# Reading an antibody interface on a Selenomonas DUF739 protein

The starting design is an antibody Fv whose heavy chain (HC) and light chain (LC) sit across helices and loops of its target, a DUF739 family protein from Selenomonas. Every structure and binding outcome here comes from computation, not experiment. Residues are numbered sequentially along each chain, without an antibody numbering scheme.

Target sequence: MKLVSFSYDKLRGKIREVFGTQDRFAEALGMSKSTLSQKLNNSSEFTQQEMMDSMRLLKQSLTQLDEYFFTPEVRKTE

Starting design: VH: DVQLQESGPGLVKPSQSLSLTCSVTGYSITSGNRWSWIRQFPGNKLEWMGYIRFSGSTKFNPSLKSRFSITRDTSKNQFFLKLNSVTTEDTATYYCTRDLPGKFIFDFWGQGTSVTVSS VL: DIQLTQTTSSLSASLGDRVTISCRASQDLYDVLNWYQQKPDGTVKLLIYYASKLYSGVPSRFTASGSGRDYSLAISNLEQEDIATYFCQQSLKPPYTFGGGTKLEIK

Backbone model:
């Protein structure tokens, strides 16, 4: 059994565009830097409210939520 | 194709526990999504009861208080409901569903299983 | 809890007609509203999600619209297979809730 991993590349890009840093985004969400880092690294899950709040803060339509939070990870071997 | 199938007893006595099984084929319950129980009372009212996430964590409708739990057996690709201390008000058709949090939908439903709570 | 009201509990129409079913929410849903069809045998299928998006495999004679608190489902060119009860459902905020349903009969 393997854990599902999600790619947050689109989310990271939008965070940089709108907030500049992940730390500022975490602050806007009411979340610690370490908590956000754990979620972005697939060590814990975003809640539905956190995902919806993220879309609001990033000024993105909820129709795009699955592209930001549920894109399956494509692993590259190096 | 993803398919869900409910099974369990159709008759339960008051004060006992109701246990139902949802058997899932065509998709692993640990590969993603949430796995929900929804019931329909006589008179057509639908009530979302709760879900278990692919990770194993759960969320329940507060209306069920502490009487309700969801568990799973990942080796059999099944998830379960248990509802304690049932009354005649728990008489309903019980559905299991696949719950897609990224799209906010219940996209696949089982056929439903009728449960009557009666002496 | 978010309440969804379908004020019409049943309606009757002829084959080929167009009907509209309404759903009003107790608060703004931001389009996070879905429509389901329940056939007389109890089978439930998703028709419309995110207020207006047609689910895969659903005939295009089903359409939906709305925003804010007011949403509707329209069925054009009614067919015998459309005999069912139609439910709106919100997934904006748990507990997720359903409207009371609108039963469609073909006369």
């Amino acid at each position: 059994m393997k854990l599902v991993s999600f790619s947050y590349d689109k989310l990271r890009g939008k965070i940089r565009e709108v907030f500049g840093t992940q730390d500022r985004f975490a602050e806007a969400l009411g979340m610690s830097k370490s908590t956000l880092s754990q979620k972005l690294n697939n060590s814990s899950e975003f809640t539905q409210q956190e995902m919806m709040d993220s879309m609001r803060l990033l000024k993105q339509s909820l129709t795009q939520l699955d592209e930001y939070f549920f894109t399956p990870e494509v692993r590259k071997t190096e | 194709d993803v398919q869900l199938q409910e099974s369990g007893p159709g008759l339960v006595k008051p004060s006992q526990s109701l246990s139902l099984t949802c058997s899932v084929t065509g998709y692993s319950i640990t590969s993603g999504n949430r796995w929900s129980w929804i019931r329909q009372f006589p008179g057509n009212k639908l009530e979302w009861m709760g879900y278990i996430r692919f990770s194993g964590s759960t969320k329940f409708n507060p209306s069920l208080k502490s009487r309700f739990s969801i568990t799973r057996d990942t080796s059999k690709n099944q998830f379960f409901l248990k509802l304690n201390s049932v009354t005649t008000e728990d008489t309903a058709t019980y559905y299991c569903t696949r719950d897609l949090p990224g799209k906010f939908i219940f996209d696949f439903w089982g056929q439903g299983t009728s449960v009557t709570v009666s002496s | 809890d978010i309440q969804l009201t379908q004020t019409t509990s049943s309606l009757s129409a002829s084959l080929g007609d167009r009907v509209t079913i309404s759903c009003r929410a107790s608060q703004d849903l931001y389009d996070v509203l879905n429509w389901y069809q329940q056939k007389p045998d109890g089978t439930v299928k998703l028709l419309i999600y995110y207020a207006s998006k047609l689910y895969s495999g659903v005939p295009s004679r089903f359409t939906a619209s709305g925003s804010g608190r007011d949403y509707s489902l329209a069925i054009s060119n009614l067919e015998q297979e459309d005999i069912a009860t139609y439910f709106c459902q919100q997934s904006l905020k748990p507990p997720y809730t359903f409207g009371g349903g609108t039963k469609l009969e073909i006369k």

CDR-H2 meets the target's loops, with HC F54 against target V4 and F6, and HC R53 and S55 at target E45. CDR-H3 runs from target Q48 and M52 to L65, D66 and F70. LC Y50 and K53 rest on the helix carrying target L62 and T63, while LC S91, L92 and Y96 hydrogen-bond to target Q48. This design is the current lead as we begin.

## CDR-H3 and CDR-L3

HC G102 only grazes target L65, D66 and F70. Is the HC G102L variant a stronger binder?

Prediction: No, it is far weaker, and no reliable pose emerges. Glycine may be needed because there is little room, or because the loop bends in a way other residues resist.

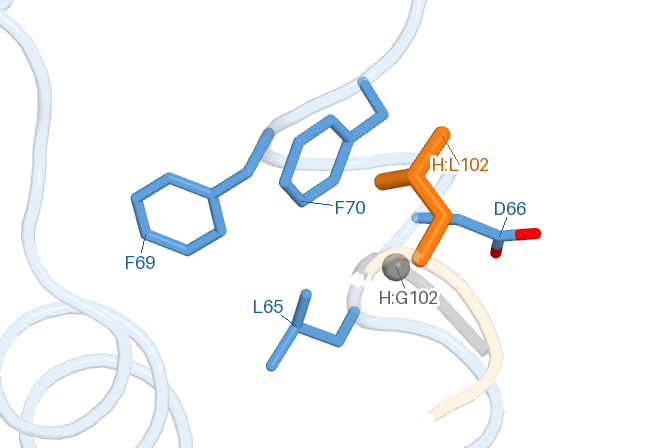
HC G102L laid onto the earlier design's pose near target L65, D66, F69 and F70, with the old side chain gray, the new one orange and the target blue. These views use one predicted model apiece and draw its polar contacts as dashes; the discussion ignores those that don't recur across predictions.

LC Y96 hydrogen-bonds to target Q48. Does LC Y96H increase binding, decrease it or leave it unchanged?

Prediction: Essentially unchanged, so the current lead stays. Histidine makes no lasting target contact, while LC V32 comes to rest on target L62. The tyrosine's hydrogen bond appears dispensable.

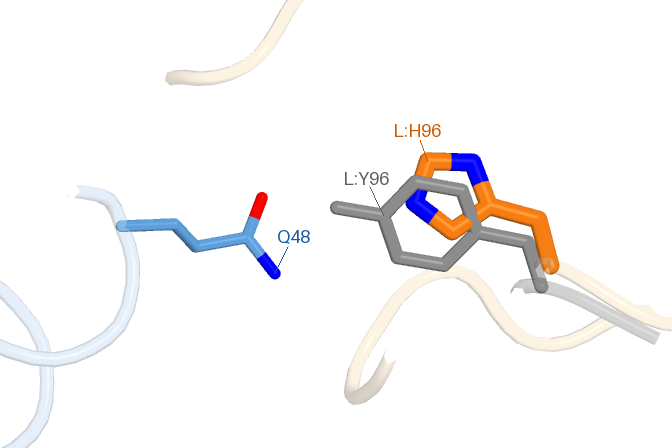
LC Y96H shown with target Q48.

HC K103 forms a salt bridge with target D66. After HC K103N, how well does the antibody bind?

Prediction: Probably much less well, with no dependable placement on the target. Asparagine is shorter and neutral, so losing the charge pair is a likely cause.

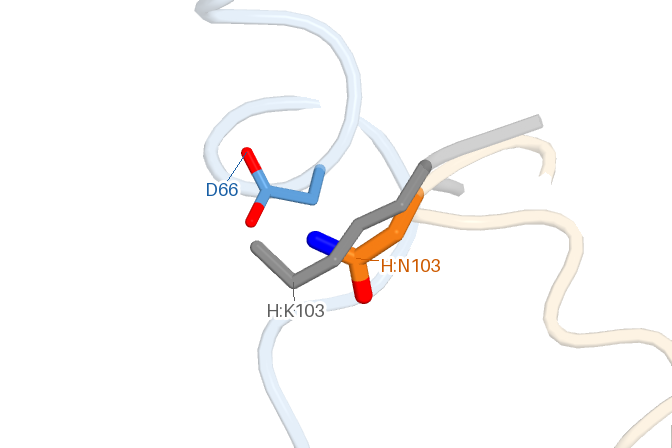
HC K103N shown with target D66.

Return to LC Y96 and its hydrogen bond to target Q48. Does LC Y96R make a stronger binder?

Prediction: No, it binds about as well and is not kept. Arginine also finds no steady contact, perhaps at little cost because the LC backbone offers target Q48 other partners.

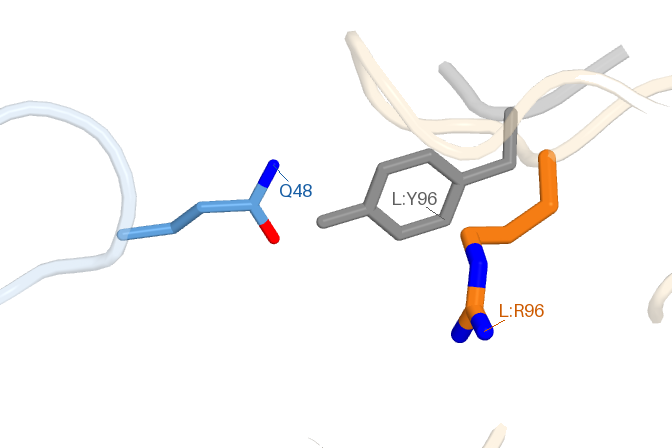
LC Y96R shown with target Q48.

HC G102 lies lightly against target L65, D66 and F70. How would you classify binding after HC G102Y: increased, decreased or unchanged?

Prediction: Sharply decreased, leaving the pose uncertain. An aromatic ring fares as poorly as leucine, which fits a need for glycine's small size or flexibility.

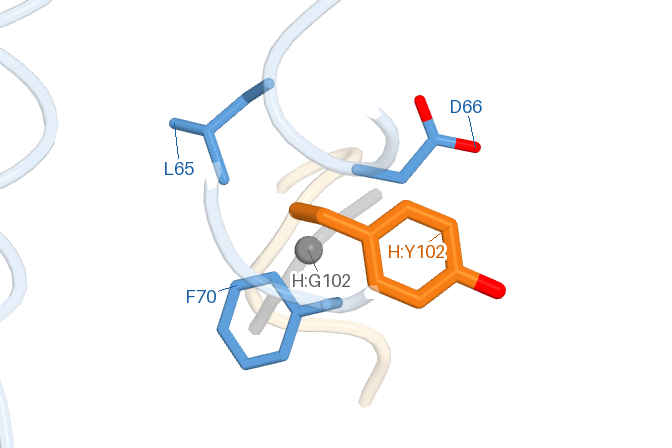
HC G102Y beside target L65, D66 and F70.

## CDR-H2 and neighboring loops

HC F54 packs against target V4 and F6. How well does the antibody bind after HC F54L?

Prediction: Probably better, and this variant becomes the current lead. Leucine keeps the contact with target V4 but gives up F6. A smaller hydrophobic side chain may settle more easily here, though the contacts alone do not explain the gain.

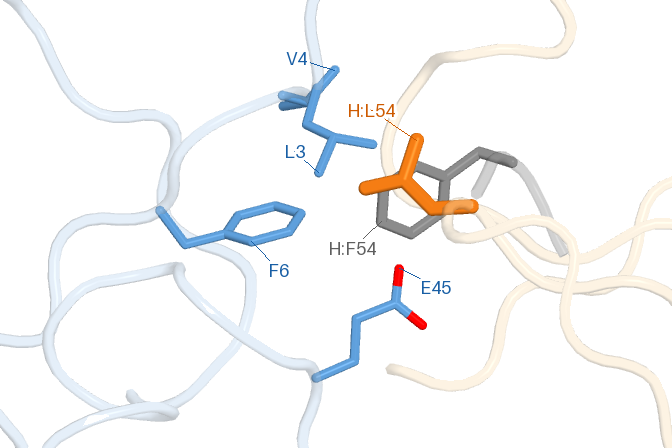
HC F54L among target L3, V4, F6 and E45.

In the current lead, HC R34 brushes target Q48, HC S55 brushes target E45, and HC F104 packs against target Q48, M52, L62 and L65. Is HC R34K/S55M/F104Q a stronger binder?

Prediction: No, it is much weaker and has no convincing pose. Polar glutamine may suit the largely hydrophobic patch poorly, but with simultaneous mutations none can be singled out.

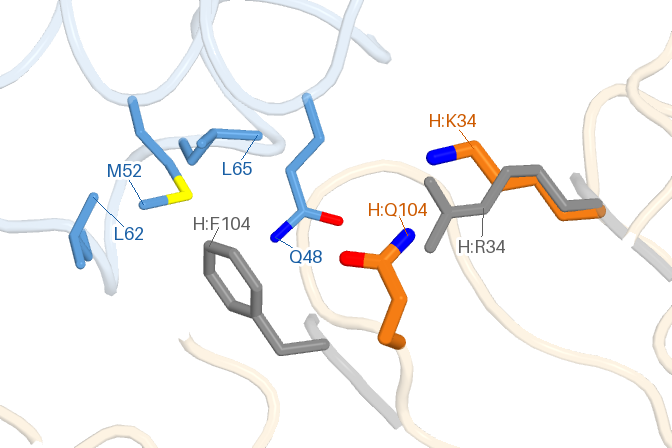
HC F104Q and R34K laid onto the earlier design's pose, with target Q48, M52, L62 and L65.

## CDR-H3 along the target's helices

HC K103 still pairs with target D66. Does binding rise, fall or hold with HC K103Y?

Prediction: It falls steeply, and the complex cannot be placed with confidence. Tyrosine and asparagine differ greatly in size but both lack a positive charge, which points to the salt bridge as the important feature.

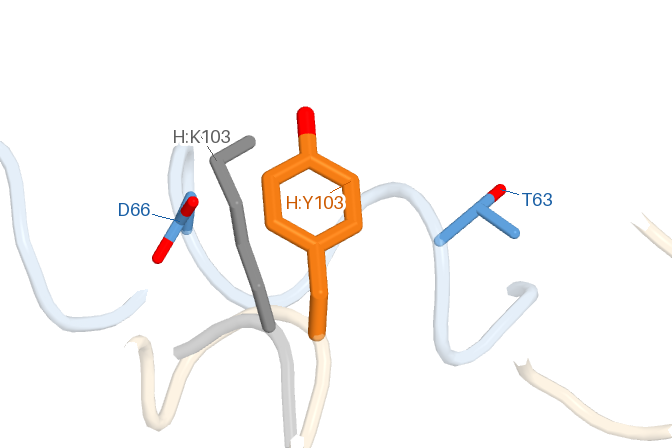
HC K103Y near target T63 and D66.

HC P101 rests against target F70. After HC P101Y, how well does the antibody bind?

Prediction: Probably less well, so proline stays. Tyrosine still packs against target F70, and HC F104 even adds target M51. These contacts do not account for the decline, but proline's rigidity may help shape the loop.

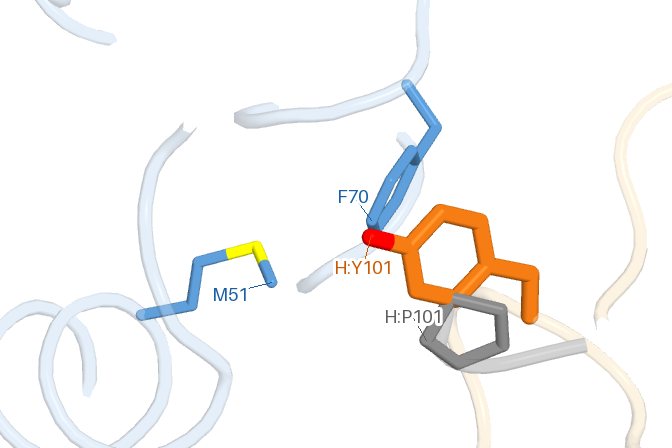
HC P101Y with target M51 and F70.

HC F104 lies against target Q48, M52, L62 and L65. Is the HC F104L variant a stronger binder?

Prediction: Yes, stronger, and it joins HC F54L in the current lead. Leucine retains only target Q48 and L65. Elsewhere, HC G102 gains a backbone-to-backbone hydrogen bond with target D66, and HC T30 reaches target L3. Less bulk may let the loop seat more closely.

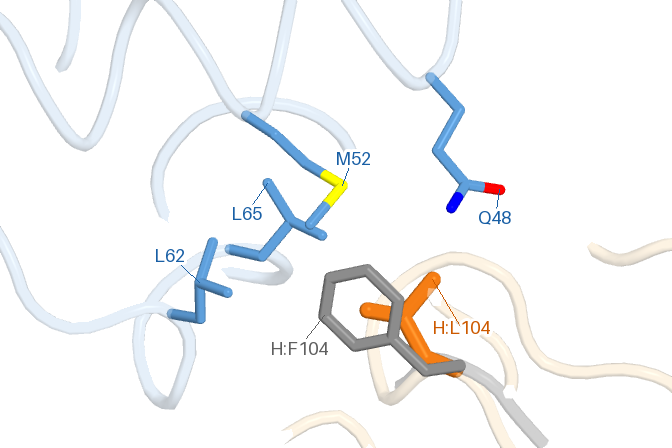
HC F104L among target Q48, M52, L62 and L65.

HC G102 now hydrogen-bonds to the backbone of target D66. In this setting, is binding increased, decreased or unchanged by HC G102L?

Prediction: Greatly decreased, again without a trustworthy pose. The same mutation was costly before that bond appeared, so crowding or loop geometry remains the likelier explanation.

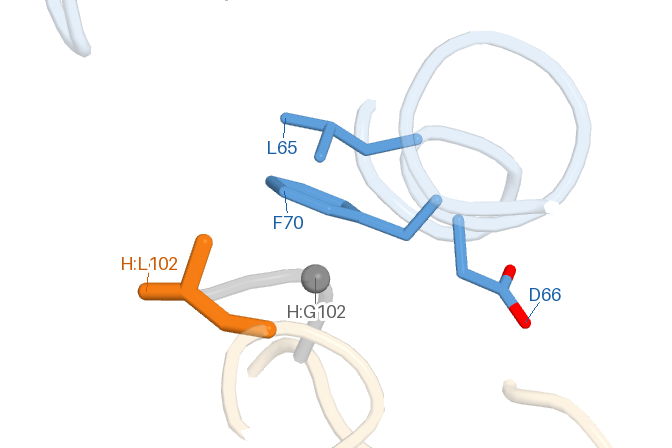
HC G102L next to target L65, D66 and F70.

## The loop around target E45

HC S55 hydrogen-bonds to target E45 in the current lead. How well does the antibody bind with HC S55L?

Prediction: Probably better, and the mutation is carried forward. Leucine packs against target S44 and E45 and makes a backbone hydrogen bond to E45. HC L54 adds its own backbone bond to E45 and touches target F6, while HC T30 pairs backbones with target V4, although HC G102 loses its bond to target D66. Even polar residues have carbon atoms to pack against, and covering them may steady this loop.

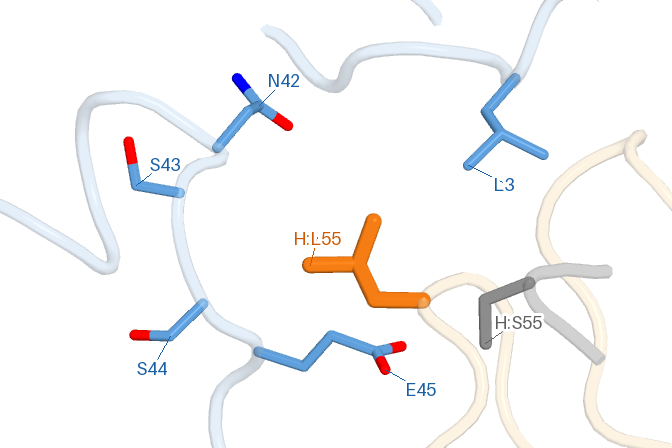
HC S55L with target L3, N42, S43, S44 and E45.

HC L54 now packs against target L3, V4 and F6, and HC L55 against target S44 and E45, with both making backbone hydrogen bonds to E45. HC L104 touches target Q48 and L65. Does HC L54I/L55D/L104H bind more strongly?

Prediction: No, far more weakly, and its position on the target is unresolved. Aspartate could repel target E45, isoleucine branches closer to the backbone, and histidine brings polarity near target L65. Any of these could contribute.

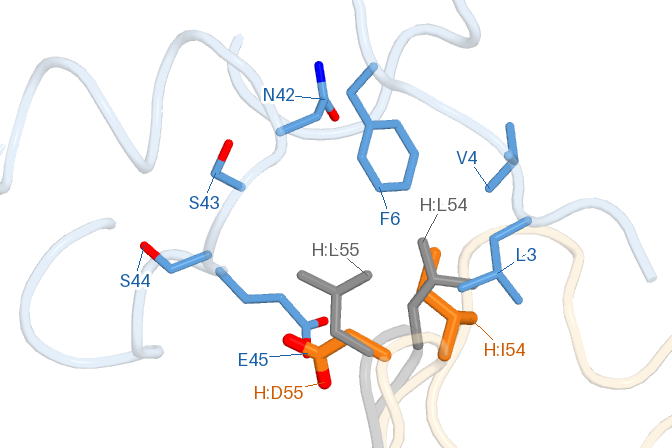
HC L55D and L54I laid onto the earlier design's pose, with target L3, V4, F6, N42, S43, S44 and E45.

## The surface around target Q48

In the current lead, HC R34 hydrogen-bonds to target Q48, HC G56 skims target E45, and LC P94 has no consistent target contact. Does HC R34Y/G56R together with LC P94H increase binding, decrease it or leave it unchanged?

Prediction: Increased, and the whole set enters the current lead. LC H94 packs against target Q48. HC Y34 only brushes target E45, F46, M51 and F70, and HC R56 remains in slight contact with E45.

Nearby, HC S57 gains a hydrogen bond to target E45, and HC G102 recovers its backbone bond to target D66. HC L104 trades target Q48 for M52, and HC L54 leaves target F6. The benefit may come from this broad resettling and cannot be assigned to any one mutation.

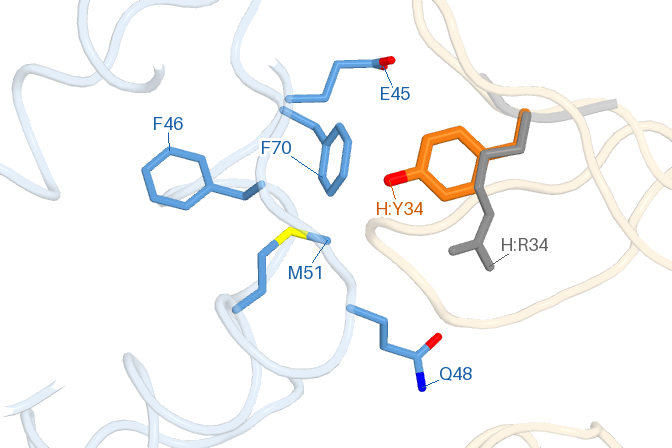
HC R34Y with target E45, F46, Q48, M51 and F70.

LC S91 makes a backbone hydrogen bond to target Q48. After LC S91E, how well does the antibody bind?

Prediction: Probably far less well, with no credible pose, so serine is retained. Glutamate has the same backbone atoms, but its longer, charged side chain may disturb the packing that positions them.

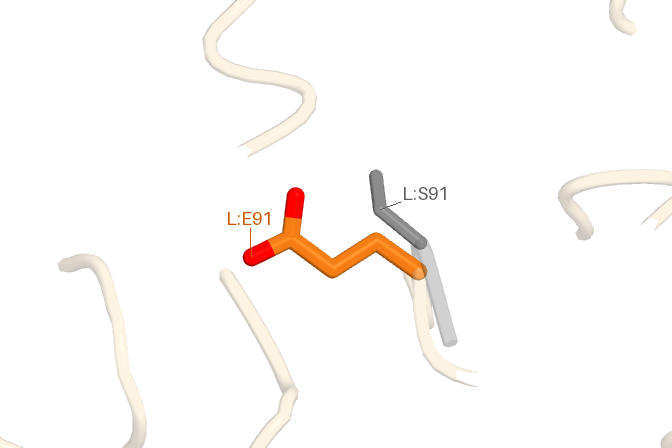
LC S91E laid onto the earlier design's pose, with no target residue close enough to be drawn.

## The assembled interface

The best design overall carries HC R34Y/F54L/S55L/G56R/F104L and LC P94H. It is predicted to bind far better than the starting design, with a confidently modelled interface.

Final design: VH: DVQLQESGPGLVKPSQSLSLTCSVTGYSITSGNYWSWIRQFPGNKLEWMGYIRLLRSTKFNPSLKSRFSITRDTSKNQFFLKLNSVTTEDTATYYCTRDLPGKLIFDFWGQGTSVTVSS VL: DIQLTQTTSSLSASLGDRVTISCRASQDLYDVLNWYQQKPDGTVKLLIYYASKLYSGVPSRFTASGSGRDYSLAISNLEQEDIATYFCQQSLKHPYTFGGGTKLEIK

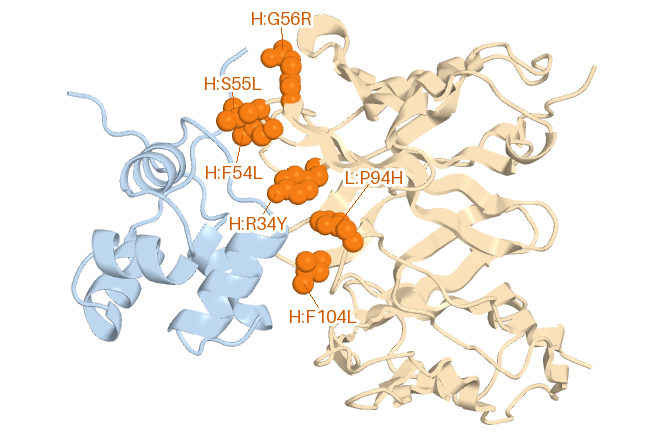
The whole final complex, with the target pale blue, the binder pale orange and side chains that differ from the start as orange spheres.

## What this target wants

Along target L65, D66 and F70, the predictions favor a compact CDR-H3: proline at HC 101, glycine at HC 102 and a positive lysine at HC 103 to meet D66. Leucine is preferred over phenylalanine at HC 104, which ends up against target M52 and L65.

At the target's loops, they favor leucine at HC 54, near target L3, and at HC 55, against target S44 and E45. Backbone hydrogen bonds from these positions hold E45, supported by HC R53 and S57.

Target Q48 is held by the backbones of LC S91 and L92, with a small side chain favored at LC 91, while LC 96 tolerates tyrosine, histidine or arginine. HC Y34, HC R56 and LC H94 are supported only as a set. LC Y50 and K53 cover target L62 and T63 but were never varied.

The predictions argue against bulk at HC 101 or 102, a neutral residue at HC 103 and glutamate at LC 91. Polar residues at HC 104 and an acid at HC 55 also deserve caution, though they were tried only in combinations.